Substitutions in an antibody Fv directed at a Bacillus subtilis spore protein

A leucine at the very end of the target chain, offering both a hydrophobic side chain and exposed backbone oxygens, was the most distinctive residue of the binding site. The target was the sigma-G-dependent sporulation-specific SASP protein of Bacillus subtilis, and the binder was an antibody Fv. All structures and binding changes described here were computed, and none was measured in the laboratory.

Target sequence: MDVTLGYLRESLSNHLENEVCQRICKKMLAKRYANEEEFVKDLDDNEMSFLNHVLEKEIKYAQNEQDQKRAKELNEVYELLL

Starting design: VH: QVQLVQSGAEVKKPGASVKVSCKASGYTFTDDPMHWVRQAPGQGLEWIGYIVIKYGLTYYNQKFKNRVTMTRDTSTSTAYMELSRLRSEDTAVYYCARIEKDPRFEGRAMDIWGQGTTLTVSS VL: DIQMTQSPSSLSASVGDRVTITCKASQSLSFSGKNYLNWYQQKPGKAPKLLIYAASSLQSGVPSRFSGSGSGTDFTLTISPVQAEDFATYYCQQSYGIPLTFGAGTKLELK

Co-folded model of the target and the binder:
Amino acid sequence: MDVTLGYLRESLSNHLENEVCQRICKKMLAKRYANEEEFVKDLDDNEMSFLNHVLEKEIKYAQNEQDQKRAKELNEVYELLL
Amino acid sequence: QVQLVQSGAEVKKPGASVKVSCKASGYTFTDDPMHWVRQAPGQGLEWIGYIVIKYGLTYYNQKFKNRVTMTRDTSTSTAYMELSRLRSEDTAVYYCARIEKDPRFEGRAMDIWGQGTTLTVSS
Amino acid sequence: DIQMTQSPSSLSASVGDRVTITCKASQSLSFSGKNYLNWYQQKPGKAPKLLIYAASSLQSGVPSRFSGSGSGTDFTLTISPVQAEDFATYYCQQSYGIPLTFGAGTKLELK
Repeated sequence: MDVTLGYLRESLSNHLENEVCQRICKKMLAKRYANEEEFVKDLDDNEMSFLNHVLEKEIKYAQNEQDQKRAKELNEVYELLL
Repeated sequence: QVQLVQSGAEVKKPGASVKVSCKASGYTFTDDPMHWVRQAPGQGLEWIGYIVIKYGLTYYNQKFKNRVTMTRDTSTSTAYMELSRLRSEDTAVYYCARIEKDPRFEGRAMDIWGQGTTLTVSS
Repeated sequence: DIQMTQSPSSLSASVGDRVTITCKASQSLSFSGKNYLNWYQQKPGKAPKLLIYAASSLQSGVPSRFSGSGSGTDFTLTISPVQAEDFATYYCQQSYGIPLTFGAGTKLELK
């Protein structure tokens, strides 16, 4: 699994009660993605909208904890979104 | 000073295509996505889609998906929107607008708009 | 799609009045306490201008007589006191989900 998508999967694990999150996680496990751009292209409108919200929150948490690596990796996905 | 400057007015016949340009200045063009919005005469605002400038990745409102193409040229800091198979209902002012990706995530608002490009589609 | 219902469609006011414009979303625009609702002003022949972002945050350079409030599905733009330059059309817009959608607009006219 790509390193960036590994950080994304870990962040999504905090939101597994949400059905949209479950669909995104299922997509990550069902196919080998070469990079985050390939992954984002497979998302529908609802998944894209949800991911945008989760990443905004998770990046803020990483910055507040001074986890520069996690913040950087998550931002590489976030900058592909809205 | 941050600015978006659009190409001039266009008059087209049904079935033709139009390509509108939007030149950015005063900020790092690749940092922020560019959105396109239109407004028919006497009507409200309608979102067309956006392009992630850095990667050229596009997302279109389903209404326009098969007729719209968004591109950019990073060497000239210019975004483009092309609309094909024009109909009279496409008569509108077309705007480009930036949503700034703030590291503090304070909002997703169109803080800078181009001046608009008037498109008239008539027989 | 998230539908945005804006009311009233028009209203008349005098300089010095307090006016309120409402915007209702077909689903919540809130995520983690943040509301993805923006307000724009548009004068004839001009591009829209951002006034309020995140429901209640005033854009830089916008006079403090403009304020936004609300959360979830119900939002309000307040102008108090109305000035001569405020006669325009106002739009709410959600940035919560794709596609981005606008209210139909509220035209504020001089009485």

Residues are numbered sequentially along each chain, not by an antibody convention. Binder residues are labelled heavy or light, and all others belong to the target. Each variant was built on and compared with the reference, the best design up to that point.

In the starting model, the terminal L82 lay among heavy Y50, heavy K101, heavy R108 and light L100. CDR-H2 covered E79 and L80 and extended to K41 and M48, while CDR-H3 met E56, I59 and Y78. The light chain followed the helix from D45 to K57, gathering aromatic side chains around H53.

(1) Heavy P33F, heavy F105Y, heavy R108Q and light Y96S were introduced together, and computed binding went down sharply. In the reference, heavy P33 in CDR-H1 only grazed L82. In CDR-H3, heavy F105 rested against E56, I59 and Y78, and heavy R108 formed a salt bridge with E56. Light Y96 in CDR-L3 lay against H53. The variant could not be placed reliably on the target, so its contacts were unknown. Losing a positive charge near E56 and a ring near H53 may have contributed, but no single cause was isolated. The starting design remained the reference.

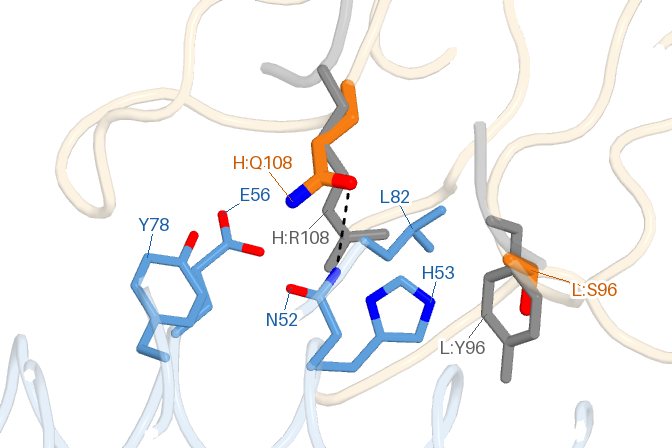
Heavy R108Q and light Y96S are shown with target N52, H53, E56, Y78 and L82, with old side chains in gray, new ones in orange and target residues in blue. Dashes in these pictures mark polar contacts in a single prediction; the text follows the consensus of the predictions, so the two can differ.

(2) The combination of heavy K54N, heavy L57Y, heavy F105Y and light G97T was predicted to impair binding. In CDR-H2, heavy N54 gave up the lysine's salt bridge with E79, while heavy Y57 reached beyond K41 to V40, M48 and L80. Light T97 in CDR-L3 gained a hydrogen bond to S49. Heavy Y105 lost the packing against I59 and Y78 and only brushed E56, perhaps because a hydroxyl suited that partly hydrophobic surface poorly. The losses apparently outweighed the gains, and none of the substitutions was kept.

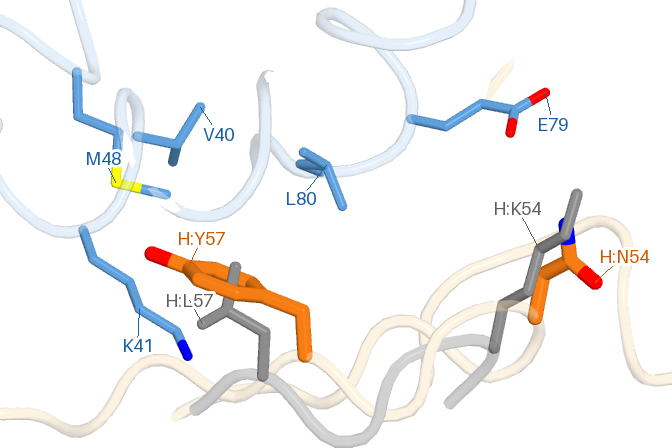
Heavy L57Y and heavy K54N are shown with target V40, K41, M48, E79 and L80.

(3) With heavy V52I alone, the modelled interaction became slightly weaker. This CDR-H2 position lay against L80 as either valine or isoleucine, so the added carbon found no new partner. Nearby, heavy Y55 lost its packing against E79, and heavy K101 exchanged a hydrogen bond to the Y78 backbone for one to N52. These mixed shifts did not clearly explain the small decline. Valine was retained.

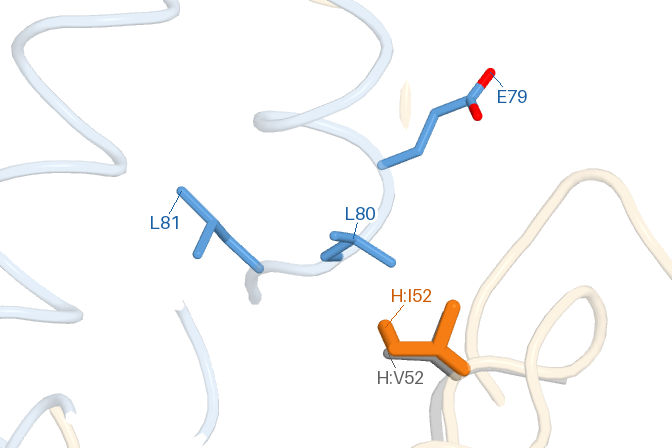
Heavy V52I is shown beside target E79, L80 and L81.

(4) Pairing heavy V52I with heavy P103G left computed binding essentially unchanged. Heavy I52 again contacted L80. Heavy P103 in CDR-H3 had made only glancing contact with Q63, and the glycine had no persistent partner, so little was given up directly. Heavy K101 shifted from Y78 toward E79. The proline appeared dispensable, but the pair offered no advantage and was not carried forward.

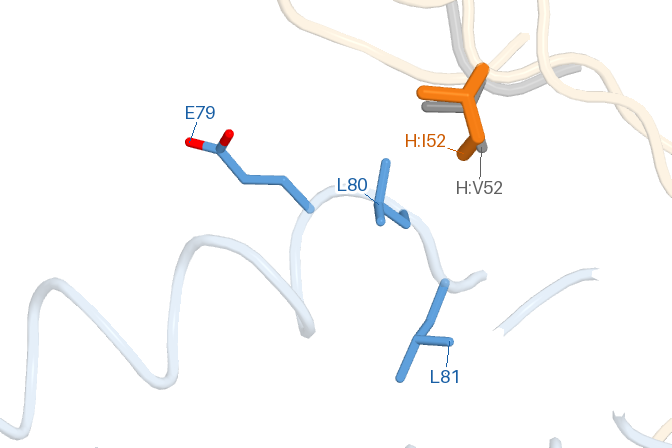
Heavy V52I is shown with target E79, L80 and L81 in variant 4.

(5) A variant carrying heavy P103R, heavy R108K, light S30L and light S32D was expected to be a stronger binder. Heavy K108 preserved the arginine's salt bridge with E56 and its packing against L82, but hydrogen-bonded to Y78 and the L82 backbone instead of H53. In CDR-L1, light S32 had hydrogen-bonded to K57, whereas the aspartate lay against K57 and formed a salt bridge with K60. Neither heavy position 103 nor light position 30 had a substantial target contact before or after. The unaltered heavy R104 now engaged N75 and Y78. An acid facing two lysines and a compact amine near the target's terminus were both plausible benefits, although their effects could not be separated. All four substitutions entered the reference.

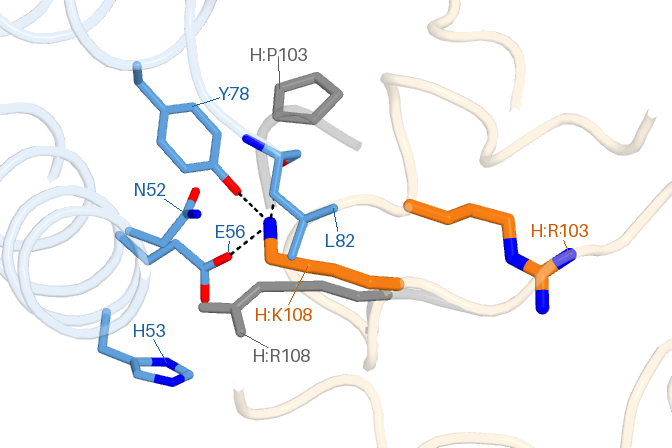
Heavy R108K and heavy P103R are shown with target N52, H53, E56, Y78 and L82.

(6) Computed binding went down with heavy L57E. The leucine had made nonpolar contact with K41 and L80. Glutamate formed a salt bridge with K41, but it left L80 and brought its negative charge close to E37. Repulsion and the loss of hydrophobic contact probably cost more than the ion pair returned, a common risk where opposite charges sit side by side on a target. Leucine was kept.

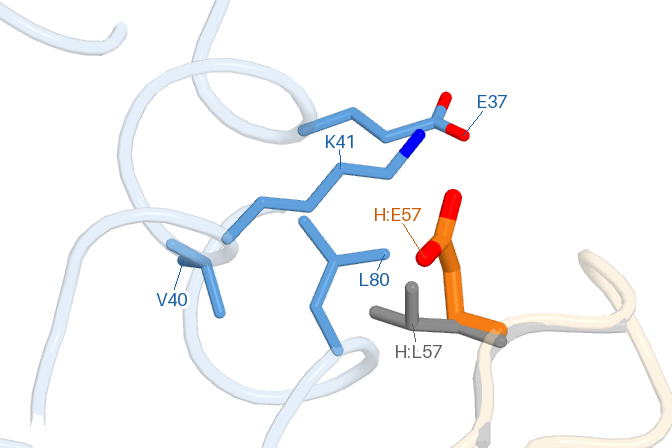
Heavy L57E is shown among target E37, V40, K41 and L80.

(7) Light Y96L made no appreciable difference to predicted binding. Like tyrosine, leucine lay against H53, and the hydrogen bond from the binder's backbone to that histidine persisted. Elsewhere, light K34 gained a salt bridge with E56, while light Y36 lost its packing against H53. An aromatic ring thus seemed unnecessary at light position 96 when another bulky hydrophobic group took its place. The reference kept its tyrosine.

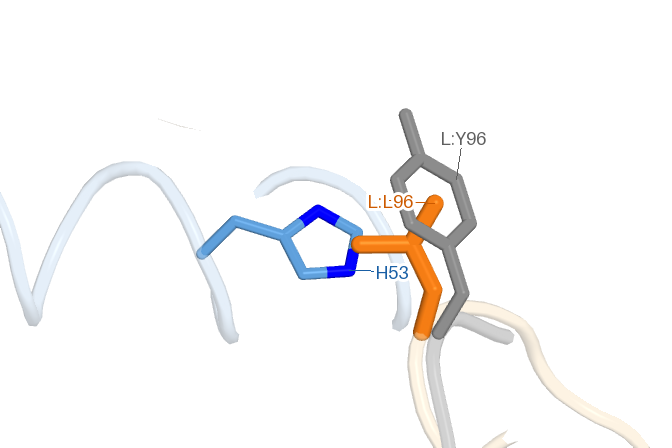
Light Y96L is shown next to target H53.

(8) When heavy V52I was combined with heavy D102M, the modelled interaction was about as strong as before. Isoleucine maintained the contact with L80, and neither aspartate nor methionine at heavy position 102 in CDR-H3 engaged the target consistently. The neutral result was in keeping with one conservative change and one outside the contact surface. Neither was adopted.

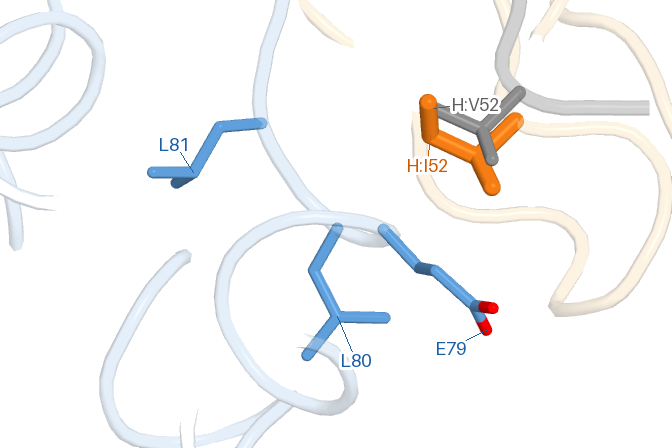
Heavy V52I is shown with target E79, L80 and L81 in variant 8.

(9) The single substitution heavy Y59M was predicted to impair binding. The CDR-H2 tyrosine had rested on M48, whereas methionine only skimmed D45 and M48. The neighbouring heavy L57 also lost its contacts with K41 and L80. A broad, rigid ring may have seated this part of the loop better than a flexible chain could. The reference was unchanged.

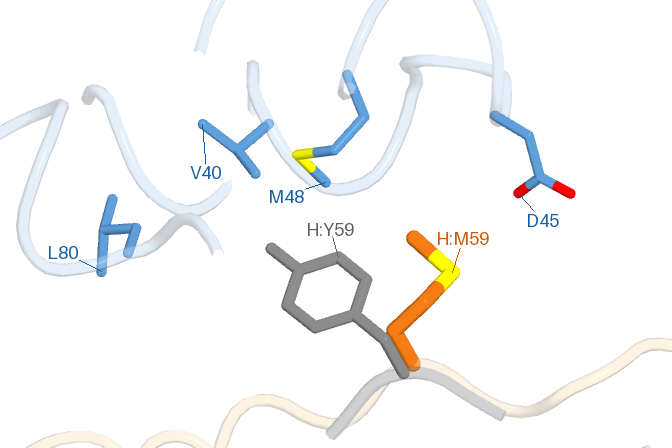
Heavy Y59M is shown with target V40, D45, M48 and L80.

(10) With heavy Y55M and heavy K101Y together, computed binding went up. In CDR-H2, heavy M55 stayed against L80 but lacked the tyrosine's hydrogen bond to E79. In CDR-H3, heavy K101 had formed a salt bridge with E79 in the current reference. Its replacement laid a ring against Y78 and E79 and hydrogen-bonded to N75. Heavy Y50 also gained a hydrogen bond to the L80 backbone, and light K34 paired with E56. Broader packing and these new polar contacts apparently more than repaid the bonds lost at E79, although neither substitution was tested alone. Both were carried forward.

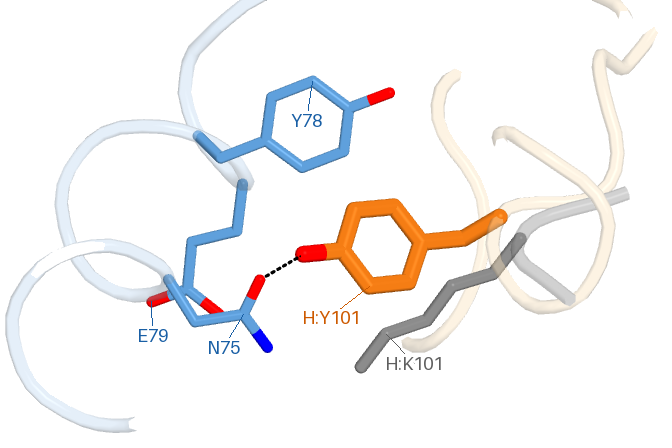
Heavy K101Y is shown with target N75, Y78 and E79.

(11) The modelled interaction became stronger with light I98Y. The CDR-L3 isoleucine had contacted D45, M48 and L82, with its backbone hydrogen-bonded to S49. Tyrosine kept all but the L82 contact and added a hydrogen bond to the backbone of L81. Packing around L82 was redistributed, as heavy P33 and heavy Y101 gained contact and light L100 lost it. The longer, hydroxyl-tipped side chain probably helped by spanning from the helix to the terminal loop. This variant became the reference.

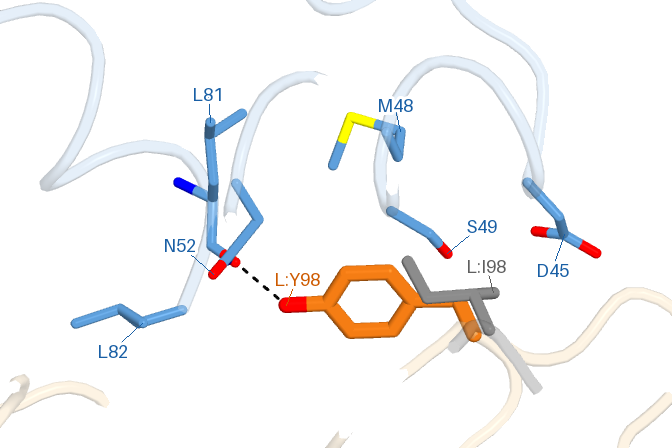
Light I98Y is shown with target D45, M48, S49, N52, L81 and L82.

(12) Heavy V52I, light Y96G, light Y98G and light P99A gave a variant expected to be a far weaker binder. No dependable binding arrangement emerged, so any explanation rested on the earlier contacts. The glycines removed the side chain of light Y96 from H53 and that of light Y98 from D45, M48 and L81. Light P99 had scarcely reached D45, but replacing it alongside two new glycines may have loosened CDR-L3. Because heavy V52I had mattered little before, the light-chain changes were the likelier cause. The variant was discarded.

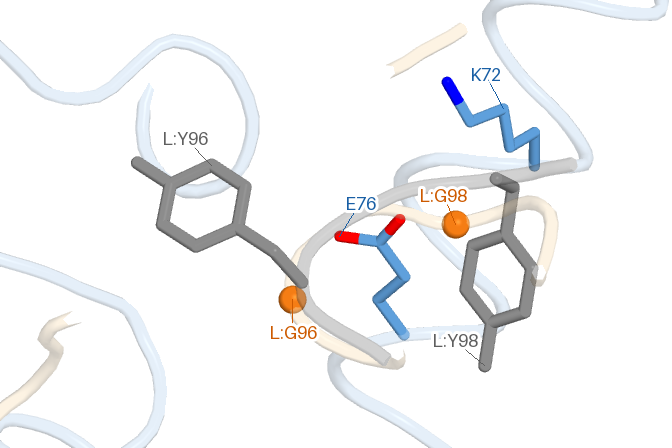
Light Y98G and light Y96G are shown with target K72 and E76, with the old binder superimposed on the new pose.

(13) Heavy Y59F with light Y96S was predicted to impair binding severely. Heavy F59 still covered M48, but lacked the hydrogen bonds that the tyrosine made to the side chain and backbone of D45 in this reference. Light S96 kept its backbone hydrogen bond to H53 and added one from its side chain, yet no longer packed against the histidine. Since leucine had been tolerated there, loss of bulk was a plausible cause, as was the missing hydroxyl at heavy position 59. The two could not be distinguished, and neither substitution was kept.

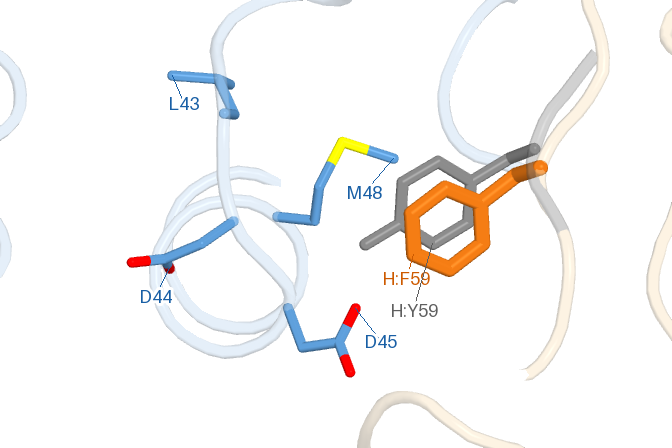
Heavy Y59F is shown with target L43, D44, D45 and M48.

(14) After heavy M55I and light P99H, computed binding went down steeply. Heavy M55 had lain across E79 and L80, whereas the branched isoleucine reached only L80. Light H99 made no lasting contact in place of the proline's marginal one with D45. In CDR-H2, heavy V52 lost L80, and heavy Y50 lost its packing against L81 and moved its hydrogen bond from the L80 backbone to that of L82. The direct contacts explained little of so large a decline, and a change in the shape of either loop may have contributed. The reference stood.

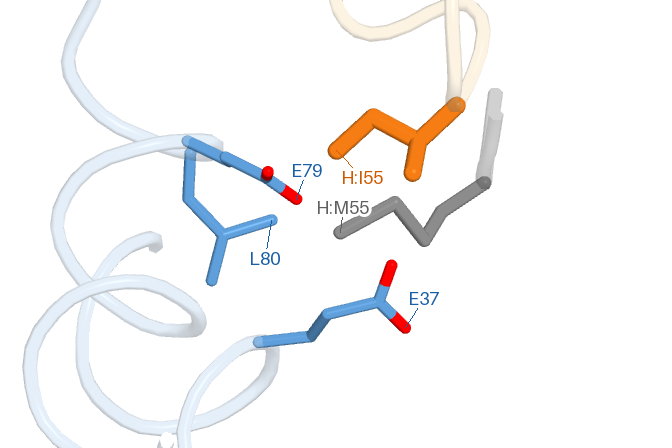
Heavy M55I is shown with target E37, E79 and L80.

The best design overall was variant 11, which carried heavy Y55M, K101Y, P103R and R108K together with light S30L, S32D and I98Y. Its interface was modelled with confidence, and it was predicted to bind far more strongly than the starting design.

Final design: VH: QVQLVQSGAEVKKPGASVKVSCKASGYTFTDDPMHWVRQAPGQGLEWIGYIVIKMGLTYYNQKFKNRVTMTRDTSTSTAYMELSRLRSEDTAVYYCARIEYDRRFEGKAMDIWGQGTTLTVSS VL: DIQMTQSPSSLSASVGDRVTITCKASQSLLFDGKNYLNWYQQKPGKAPKLLIYAASSLQSGVPSRFSGSGSGTDFTLTISPVQAEDFATYYCQQSYGYPLTFGAGTKLELK

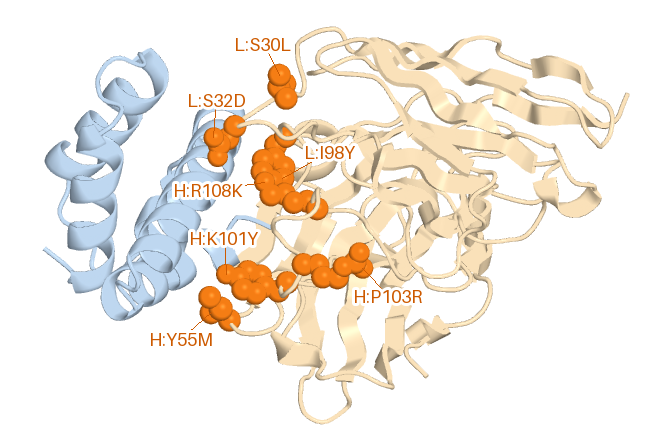
The whole final complex is shown with the target in pale blue, the binder in pale orange and side chains that differ from the start as orange spheres.

Taken together, the predictions favored a binder that enclosed the target's last residues, Y78 to L82, with hydrophobic side chains and well-placed hydrogen bonds. Tyrosines at heavy 50, heavy 101 and light 98 supplied both, with light Y98 the only gain isolated by a single substitution. Heavy V52 and heavy M55 covered L80. Along the helix beginning at D45, the favored residues were tyrosine at heavy 59 for D45 and M48, a bulky side chain such as tyrosine or leucine at light 96 for H53, and phenylalanine at heavy 105 for I59 and the nearby Y78. The preferred charges were lysine at heavy 108 facing E56, lysine at heavy 54 facing E79, and aspartate at light 32 near K57, although these and heavy 105 were judged only in combinations.

The predictions argued against an acid at heavy 57 beside E37 and against methionine in place of the ring at heavy 59, and isoleucine at heavy 52 offered no benefit. Every variant that shrank light 96 to serine or glycine, or replaced light P99, was also predicted to bind far more weakly. Each carried other substitutions, but together they suggested keeping the bulky side chains and the proline of CDR-L3.